The target was a RidA family protein from Paenibacillus: MLRKFNPSGMVSSDIYHHGVEVTASQRMLFISGQVGIGPDGIPGKDIWQQTELAINNLYKVLASADMDANDIVKSTIYLTDEKLLGGFMEAGAGLLPTSPPATTLVIVKALASPDLLVEIEAVAAK

The starting antibody Fv, with heavy chain (HC) and light chain (LC) each numbered sequentially, was: VH: QVQLVQSGAEVKKPGSSVKVSCKASGYTKTDKFTHWVRQAPGQGLEWMGVIFRGMNVQDYNQRFKGRVTITADESTSTAYMELSSLRSEDTAVYYCARRNKKNLALAYWGQGTLVTVSS VL: DIVMTQTPLSLSVTPGQPASISCRSSRSVVNVFGENRLHWYLQKPGQSPQLLIYKASERDIGVPDRFSGSGSGTDFTLKISRVEAEDVGVYYCSQFISYPRTFGQGTKLEIK

Computed backbone of the complex, before any changes:
């Protein structure tokens, strides 16, 4: 069971909850960082394509464990440039759950390859 | 329902700046994206940029090359678009718009603000 | 930038007759999930633009069923099965696949 909450008086957001409490969970899934690469091994051309690919890859991992996006407890998002943030948020808005997990987003100098713009890692529980 | 109310028409001289406001009114909203689109007289629509207020992040059409600045004031639910170094070709109606969360299209539009740039 | 090209730029239609507007994009506007990020707007005289069709084929709430959208990839069509007087205005297609967001030149619809 997941309880998502924001303490009274704290700033709220559409992209995270301040906390997600897990109780009476039977399974936990730790998900490696998913990047914007399609089945052909080719990175998406821009932040929009890469965000969509990374989310799709994340959902494939969840489905393999009989989970969905609502089972995500914690997500960490890595972008390689602050200028990518608007495109990431727009590309993800219709694809990510309306009840977001506990979320950290950071800007990093690089990912494993210079062509990669975004990486999403997650922890889920059911 | 979201309603977007913009500031009134303005007349400006070349080289000056204009700041147009766009207030969301009627009730509490979670839509954080406010887009700006302009329309010169007798011409089509031109996207200027967007702000994501939740993280104070902007993206701009490079055609404006740093002349446009989009900001927001969360305490008043108001977004602002400032266009500097005005030219006569900047004469246009300026719209703010917000997306529908489900279909991601610009479903909510302000009434428009006419900005006239004349010597 | 993705260039959106509309044809025709002007239509003059007898009430009750059909109308058809084409929109072509310089690059695909389909996302990785197969969604066409192509929207249609109507700007009636003296009004702000209003959404008609989203994602190429879906009517917005309150849009009459005489409006329909079709197409995929780079080639899209808006059809009005029976034009009415209230349909007068300028129709725009727009892509929402990348920044900058871009619009077609507009198609002005008039009644004969």
């Amino acid at each position: 069971m997941l309880r998502k909450f924001n303490p009274s008086g704290m700033v709220s957001s559409d992209i995270y909850h301040h906390g997600v409490e897990v109780t009476a969970s039977q399974r936990m899934l730790f998900i490696s960082g998913q990047v914007g690469i399609g089945p052909d091994g080719i990175p998406g051309k821009d932040i929009w394509q890469q965000t969509e690919l990374a989310i799709n890859n994340l959902y494939k991992v969840l489905a393999s464990a009989d989970m969905d996006a609502n089972d995500i407890v914690k997500s960490t998002i890595y972008l390689t440039d602050e200028k990518l943030l608007g495109g990431f948020m727009e590309a993800g808005a219709g694809l990510l759950p309306t009840s977001p997990p506990a979320t950290t987003l950071v800007i990093v100098k690089a990912l494993a390859s210079p062509d990669l713009l975004v990486e999403i890692e997650a922890v889920a529980a059911k | 329902q979201v309603q977007l109310v913009q500031s009134g028409a303005e007349v400006k001289k070349p080289g000056s700046s204009v700041k147009v406001s766009c207030k969301a009114s009627g009730y509490t909203k979670t839509d954080k994206f406010t887009h700006w689109v302009r329309q010169a007289p007798g011409q089509g629509l031109e996207w200027m940029g967007v702000i994501f207020r939740g993280m104070n992040v902007q993206d701009y059409n490079q055609r404006f090359k740093g002349r446009v600045t989009i900001t927001a004031d969360e305490s008043t639910s108001t977004a602002y678009m400032e266009l500097s170094s005005l030219r006569s070709e900047d004469t246009a109606v300026y719209y703010c718009a917000r997306r529908n969360k489900k279909n991601l299209a610009l479903a909510y539009w302000g009434q428009g603000t006419l900005v006239t740039v004349s010597s | 930038d993705i260039v959106m090209t509309q044809t025709p730029l002007s239509l003059s239609v007898t009430p009750g007759q059909p109308a058809s507007i084409s929109c072509r994009s310089s690059r695909s506007v389909v996302n990785v999930f197969g969604e066409n990020r192509l929207h249609w707007y109507l700007q009636k005289p003296g009004q702000s633009p209003q959404l008609l069709i989203y994602k190429a084929s879906e009517r917005d709430i309150g849009v009459p069923d005489r409006f329909s959208g079709s197409g995929s990839g780079t080639d899209f069509t808006l059809k009005i099965s029976r034009v009415e007087a209230e349909d007068v205005g300028v129709y725009y297609c727009s892509q929402f696949i990348s920044y900058p967001r871009t619009f077609g030149q507009g198609t002005k619809l008039e009644i004969k």

Every structure and binding outcome here came from prediction, and none was measured.

The thing to know about the first trial, HC p.Gly54Glu, is that it strengthened the predicted interaction with the target. The starting design had no reliable placement on the target. With glutamate in CDR-H2, the antibody found one, and HC Glu54 hydrogen-bonded to Ser13 in a target loop. Glycine has no side chain to offer, so the carboxylate plausibly supplied an anchor. This became the best design so far.

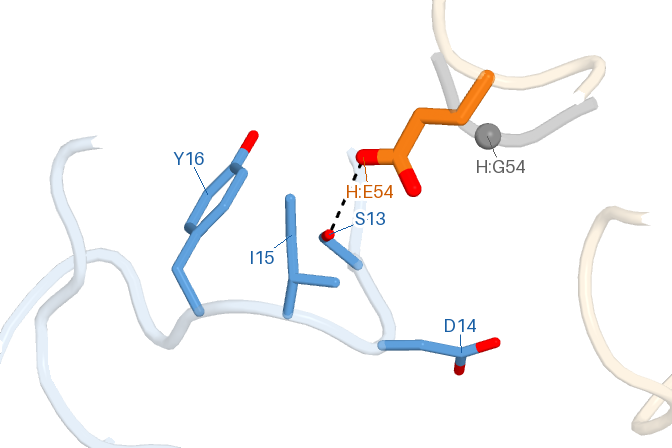
HC p.Gly54Glu beside target Ser13, Asp14, Ile15 and Tyr16, with the old side chain gray, the new one orange and target residues blue. These views use one predicted model apiece and draw its polar contacts as dashes; a bond that most other predictions lack is treated as absent in the text.

The complex formed with LC p.Ser98Lys added was likely tighter than with the best design so far. In CDR-L3, serine had rested against target Trp48. Lysine kept that contact and made a salt bridge with target Asp46, while LC Tyr99 gained packing on target Gly86. A long chain ending in a positive charge seemed well suited to an aromatic ring beside an acid. We carried it forward.

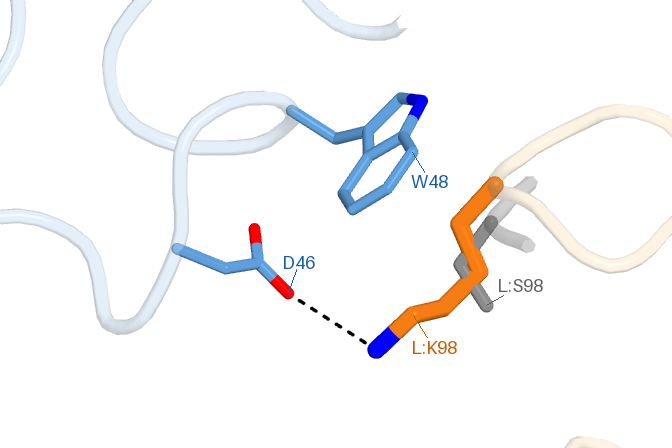
LC p.Ser98Lys with target Asp46 and Trp48.

Predicted binding by the variant with LC p.Phe33Ile and LC p.Arg37Gly trailed far behind that of the best design so far. In CDR-L1, LC Phe33 had lain against target Ile55, Asn56 and Leu95, and LC Arg37 had hydrogen-bonded to the backbone of target Glu90 and Ala93. Without the ring and the arginine, the model could no longer place the antibody confidently. Either loss could have been responsible, and we kept neither substitution.

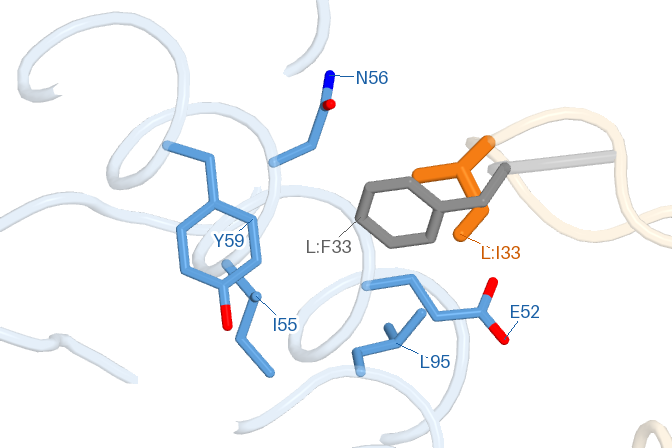
LC p.Phe33Ile with target Glu52, Ile55, Asn56, Tyr59 and Leu95.

Following LC p.Arg37Thr alone, the modelled complex was much less stable. Again no dependable arrangement emerged. Arginine had reached the target backbone at Glu90 and Ala93, where a helix gives way to a loop. Threonine can donate a hydrogen bond, but was probably too short to span that gap. The arginine stayed.

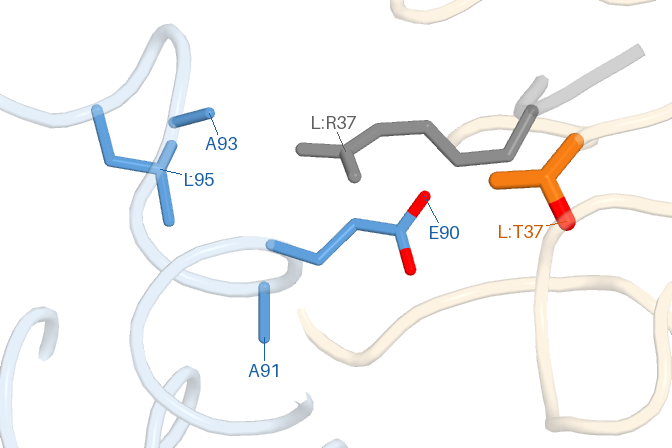
LC p.Arg37Thr with target Glu90, Ala91, Ala93 and Leu95.

With LC p.Asn31Asp and LC p.Lys98Val applied, predicted binding was sharply reduced, and the antibody's position became uncertain. LC Asn31 had sat against target Glu52, so aspartate may have set one acid against another. Valine, meanwhile, could not replace lysine's salt bridge to target Asp46. This trial could not separate those effects, and the pair was dropped.

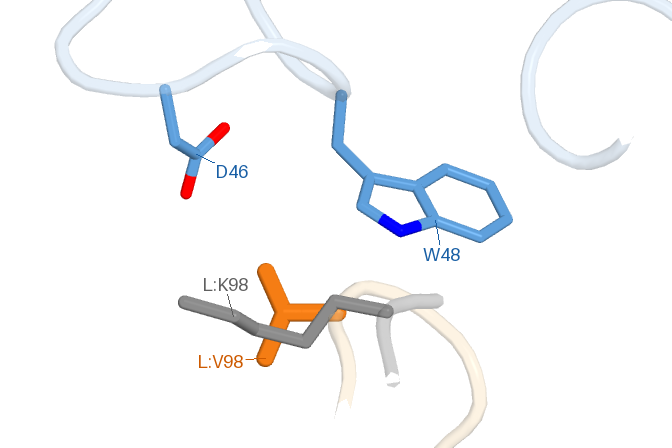
LC p.Lys98Val with target Asp46 and Trp48.

The thing to know about LC p.Asn31Leu is that it weakened the predicted interaction. Like asparagine, leucine touched target Glu52, and it also reached target Leu95, though LC Tyr99 lost its contact with target Gly86. Extra hydrophobic contact was evidently not enough. Perhaps a neutral, polar amide made a better neighbour for the glutamate, and we retained it.

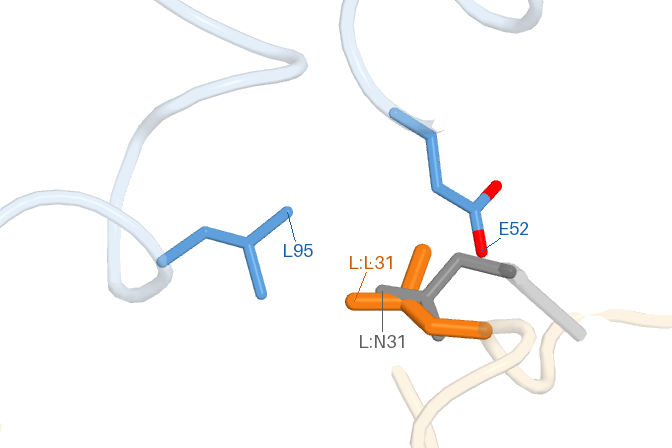
LC p.Asn31Leu with target Glu52 and Leu95.

The complex bearing LC p.Phe33Ser and LC p.Arg37Asp was likely far looser than with the best design so far. No convincing placement remained. Serine offered little to cover target Ile55 and Leu95, and aspartate could not donate arginine's hydrogen bonds to the target backbone. Since replacing LC Arg37 alone had already been so costly, the phenylalanine's own contribution stayed unresolved. Both substitutions were discarded.

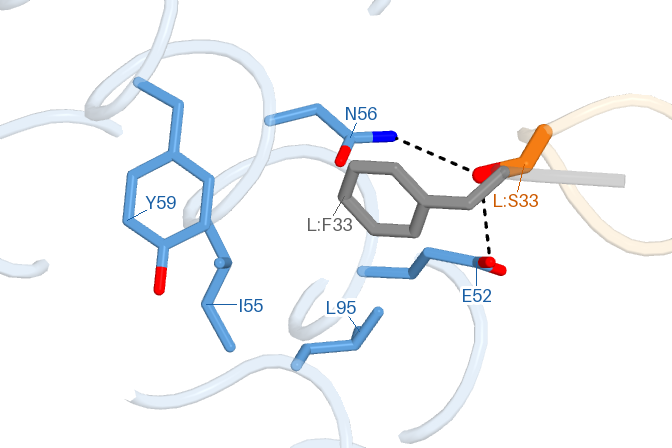
LC p.Phe33Ser with target Glu52, Ile55, Asn56, Tyr59 and Leu95.

Predicted binding by the LC p.Lys98Val variant, now tested alone, trailed that of the best design so far. Valine still leaned on target Trp48, but the salt bridge to target Asp46 was gone. Serine and valine had both touched the ring and both fared worse than lysine, which pointed to the charge, so lysine stayed. The milder loss here also suggested that LC p.Asn31Asp had added to the earlier damage.

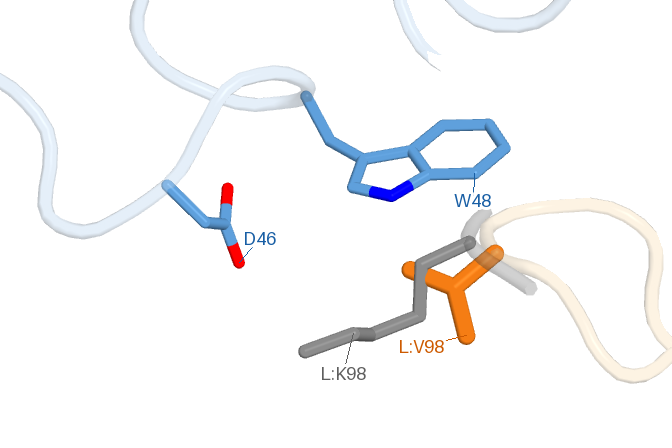
LC p.Lys98Val on its own, with target Asp46 and Trp48.

Following LC p.Phe96Ser, the modelled complex was about equally stable. At this CDR-L3 position, both the large ring and the small hydroxyl merely grazed target Glu90. LC Tyr99 again lost its packing on target Gly86, suggesting that this contact mattered little by itself. We did not adopt the substitution.

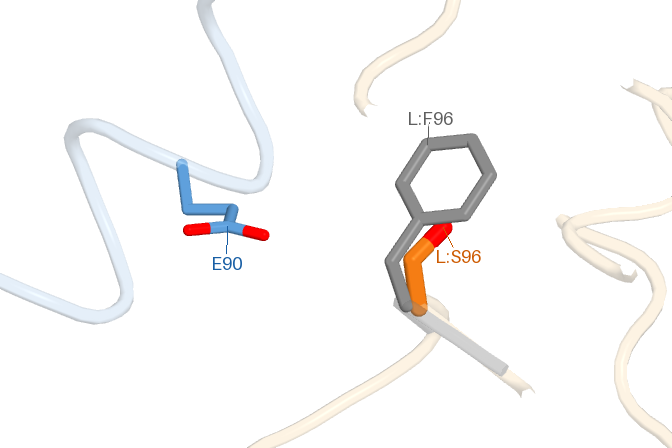
LC p.Phe96Ser with target Glu90.

With HC p.Met55Arg and LC p.Tyr99Phe applied, binding was presumably enhanced. In CDR-H2, arginine lay against target Leu85 as methionine had. In CDR-L3, phenylalanine kept tyrosine's contacts with target Trp48, Gly86 and Glu90, so the hydroxyl appeared dispensable. Elsewhere, HC Lys32 gained a hydrogen bond to the backbone of target Ser12. Neither substitution could be credited separately, and together they gave the new best design so far.

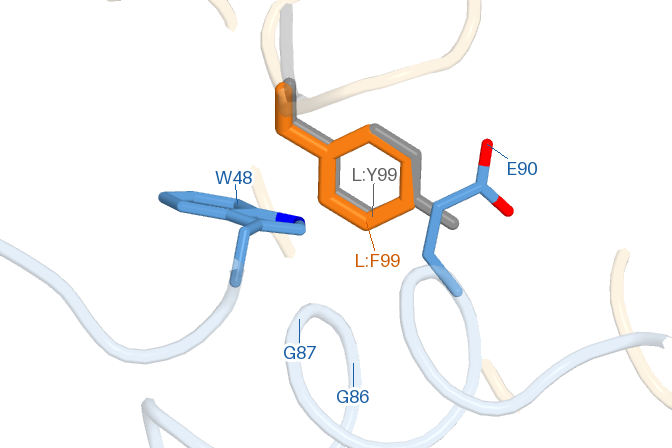
LC p.Tyr99Phe with target Trp48, Gly86, Gly87 and Glu90.

The thing to know about HC p.Asn103Ser is that it left the predicted interaction essentially alone. Neither residue made lasting contact with the target from this spot in CDR-H3. The hydrogen bond from HC Lys32 to target Ser12 disappeared without evident cost, which cast doubt on it as the reason for the preceding gain. Asparagine remained.

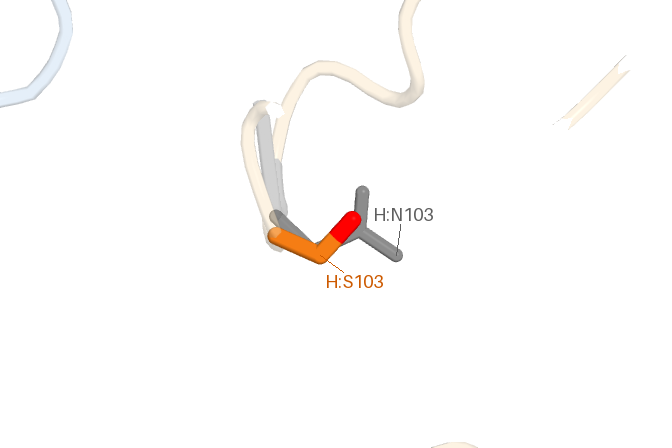
HC p.Asn103Ser, with no target residue near enough to draw.

The complex bearing both HC p.Lys102Gly and HC p.Asn103Ser was likely looser than with the best design so far. Neither position engaged the target steadily, before or after, and LC Val32 even gained packing on target Leu53, so contacts did not explain the loss. Because the serine alone had been neutral, suspicion fell on the glycine, which may have made CDR-H3 too flexible or removed a useful charge. We dropped the pair.

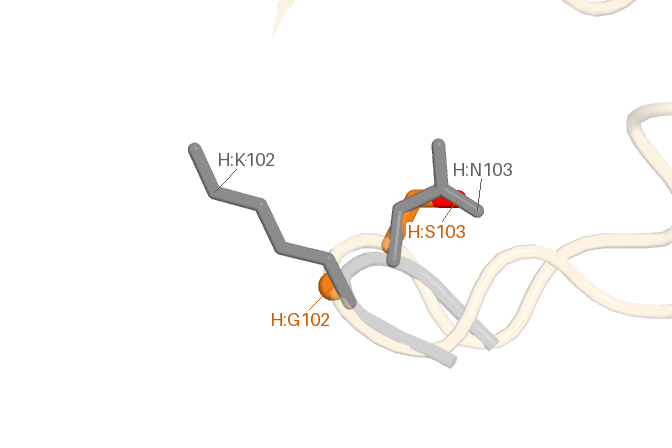
HC p.Lys102Gly and HC p.Asn103Ser, with no target residue near enough to draw.

Predicted binding by the LC p.Glu35Gln variant resembled that of the best design so far. In CDR-L1, glutamate had brushed target Leu95, and glutamine brushed both that residue and target Gly94. Charge seemed to matter little at this fringe of the interface, and glutamate stayed.

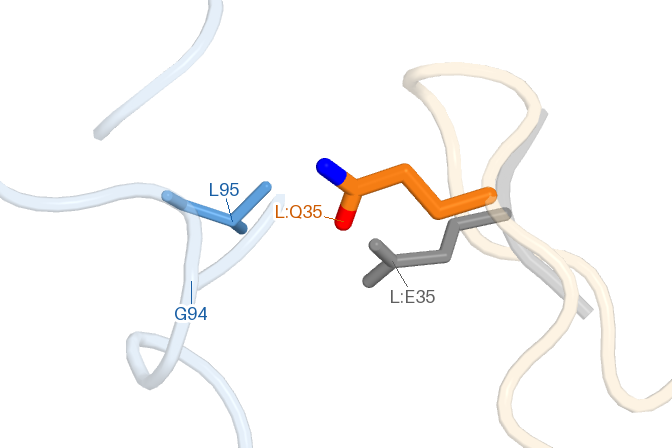
LC p.Glu35Gln with target Gly94 and Leu95.

Following HC p.Asp31Ala, the modelled complex was less stable. Both residues made only glancing contact from CDR-H1 with target Asp14. You might have expected that removing an acid near another acid would help, and the contacts did not reveal why it hurt. Aspartate may have supported the shape of its own loop, and we kept it.

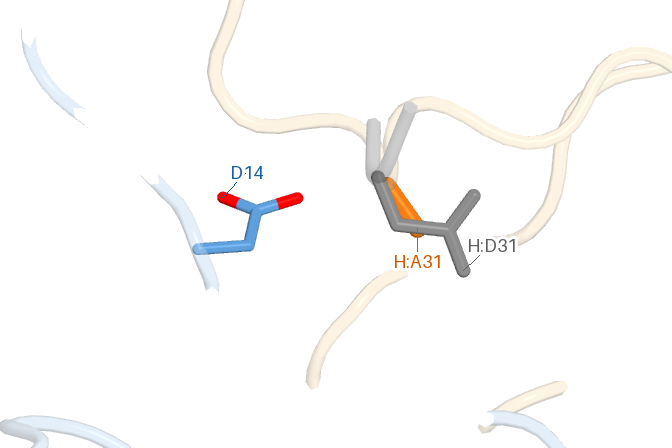
HC p.Asp31Ala with target Asp14.

With HC p.Lys102Gly and LC p.Ile97Arg applied, binding was presumably reduced. In CDR-L3, isoleucine had only skimmed target Trp48 and Glu52, whereas arginine formed a salt bridge with the latter. HC position 102 still had no stable target contact. Both variants carrying that glycine had now fallen short, so it may have masked a useful arginine, but the arginine was never tested alone. Neither was carried forward.

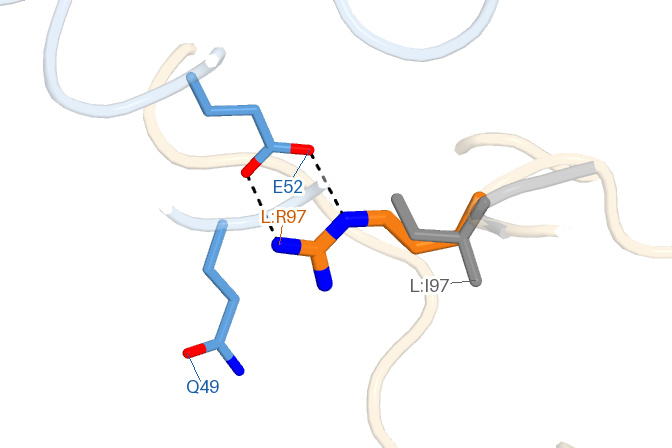
LC p.Ile97Arg with target Gln49 and Glu52.

The thing to know about HC p.Arg55Leu is that it hardly altered the predicted interaction. Arginine had pressed against target Leu85, while leucine only lightly touched target Ile15, Leu85 and Met89. LC Val32 gained contact with target Leu53, but HC Phe52 lost target Leu85 and LC Phe33 lost target Tyr59. A positive charge therefore seemed unnecessary here, although arginine was retained.

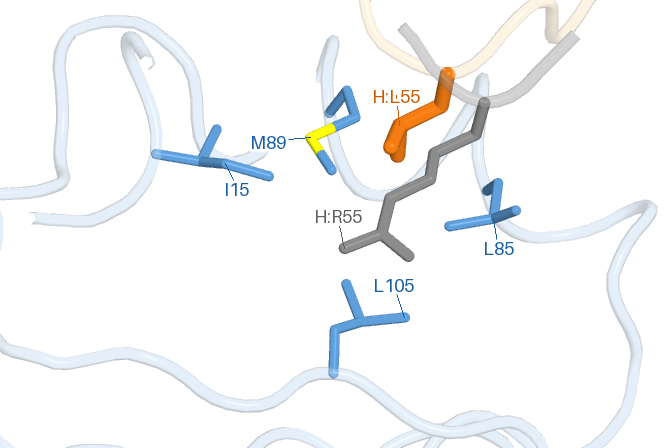
HC p.Arg55Leu with target Ile15, Leu85, Met89 and Leu105.

The best design overall combined HC p.Gly54Glu, HC p.Met55Arg, LC p.Ser98Lys and LC p.Tyr99Phe. Its predicted binding far surpassed that of the start, with moderate confidence in the modelled interface.

Its sequence was: VH: QVQLVQSGAEVKKPGSSVKVSCKASGYTKTDKFTHWVRQAPGQGLEWMGVIFRERNVQDYNQRFKGRVTITADESTSTAYMELSSLRSEDTAVYYCARRNKKNLALAYWGQGTLVTVSS VL: DIVMTQTPLSLSVTPGQPASISCRSSRSVVNVFGENRLHWYLQKPGQSPQLLIYKASERDIGVPDRFSGSGSGTDFTLKISRVEAEDVGVYYCSQFIKFPRTFGQGTKLEIK

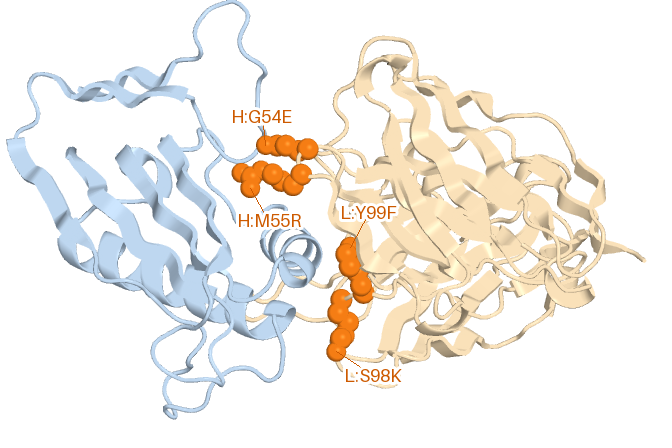
The whole final complex, with the target pale blue, the antibody pale orange and side chains that differ from the start as orange spheres.

So what did this target want? The predictions most clearly favored a long hydrogen-bond donor, LC Arg37, for the target backbone at Glu90 and Ala93; a positive charge, LC Lys98, for target Asp46; and an acceptor, HC Glu54, for target Ser13. The final model also paired HC Arg99 and LC Arg101 with target Glu90, and HC Lys101 with target Asp14, though these went untested.

Aromatic rings supplied much of the modelled packing: LC Phe33 on target Ile55, Tyr59 and Leu95, LC Phe99 on target Trp48 and Gly86, and HC Phe52 on target Ile15, Leu85 and Met89. LC positions 35 and 96 and HC positions 55 and 103 tolerated the alternatives tried.

The predictions argued against shortening LC Arg37, neutralizing LC Lys98, or placing leucine, and probably an acid, at LC position 31 beside target Glu52. They also favored keeping HC Asp31 and probably HC Lys102, even though neither had much direct contact with the target.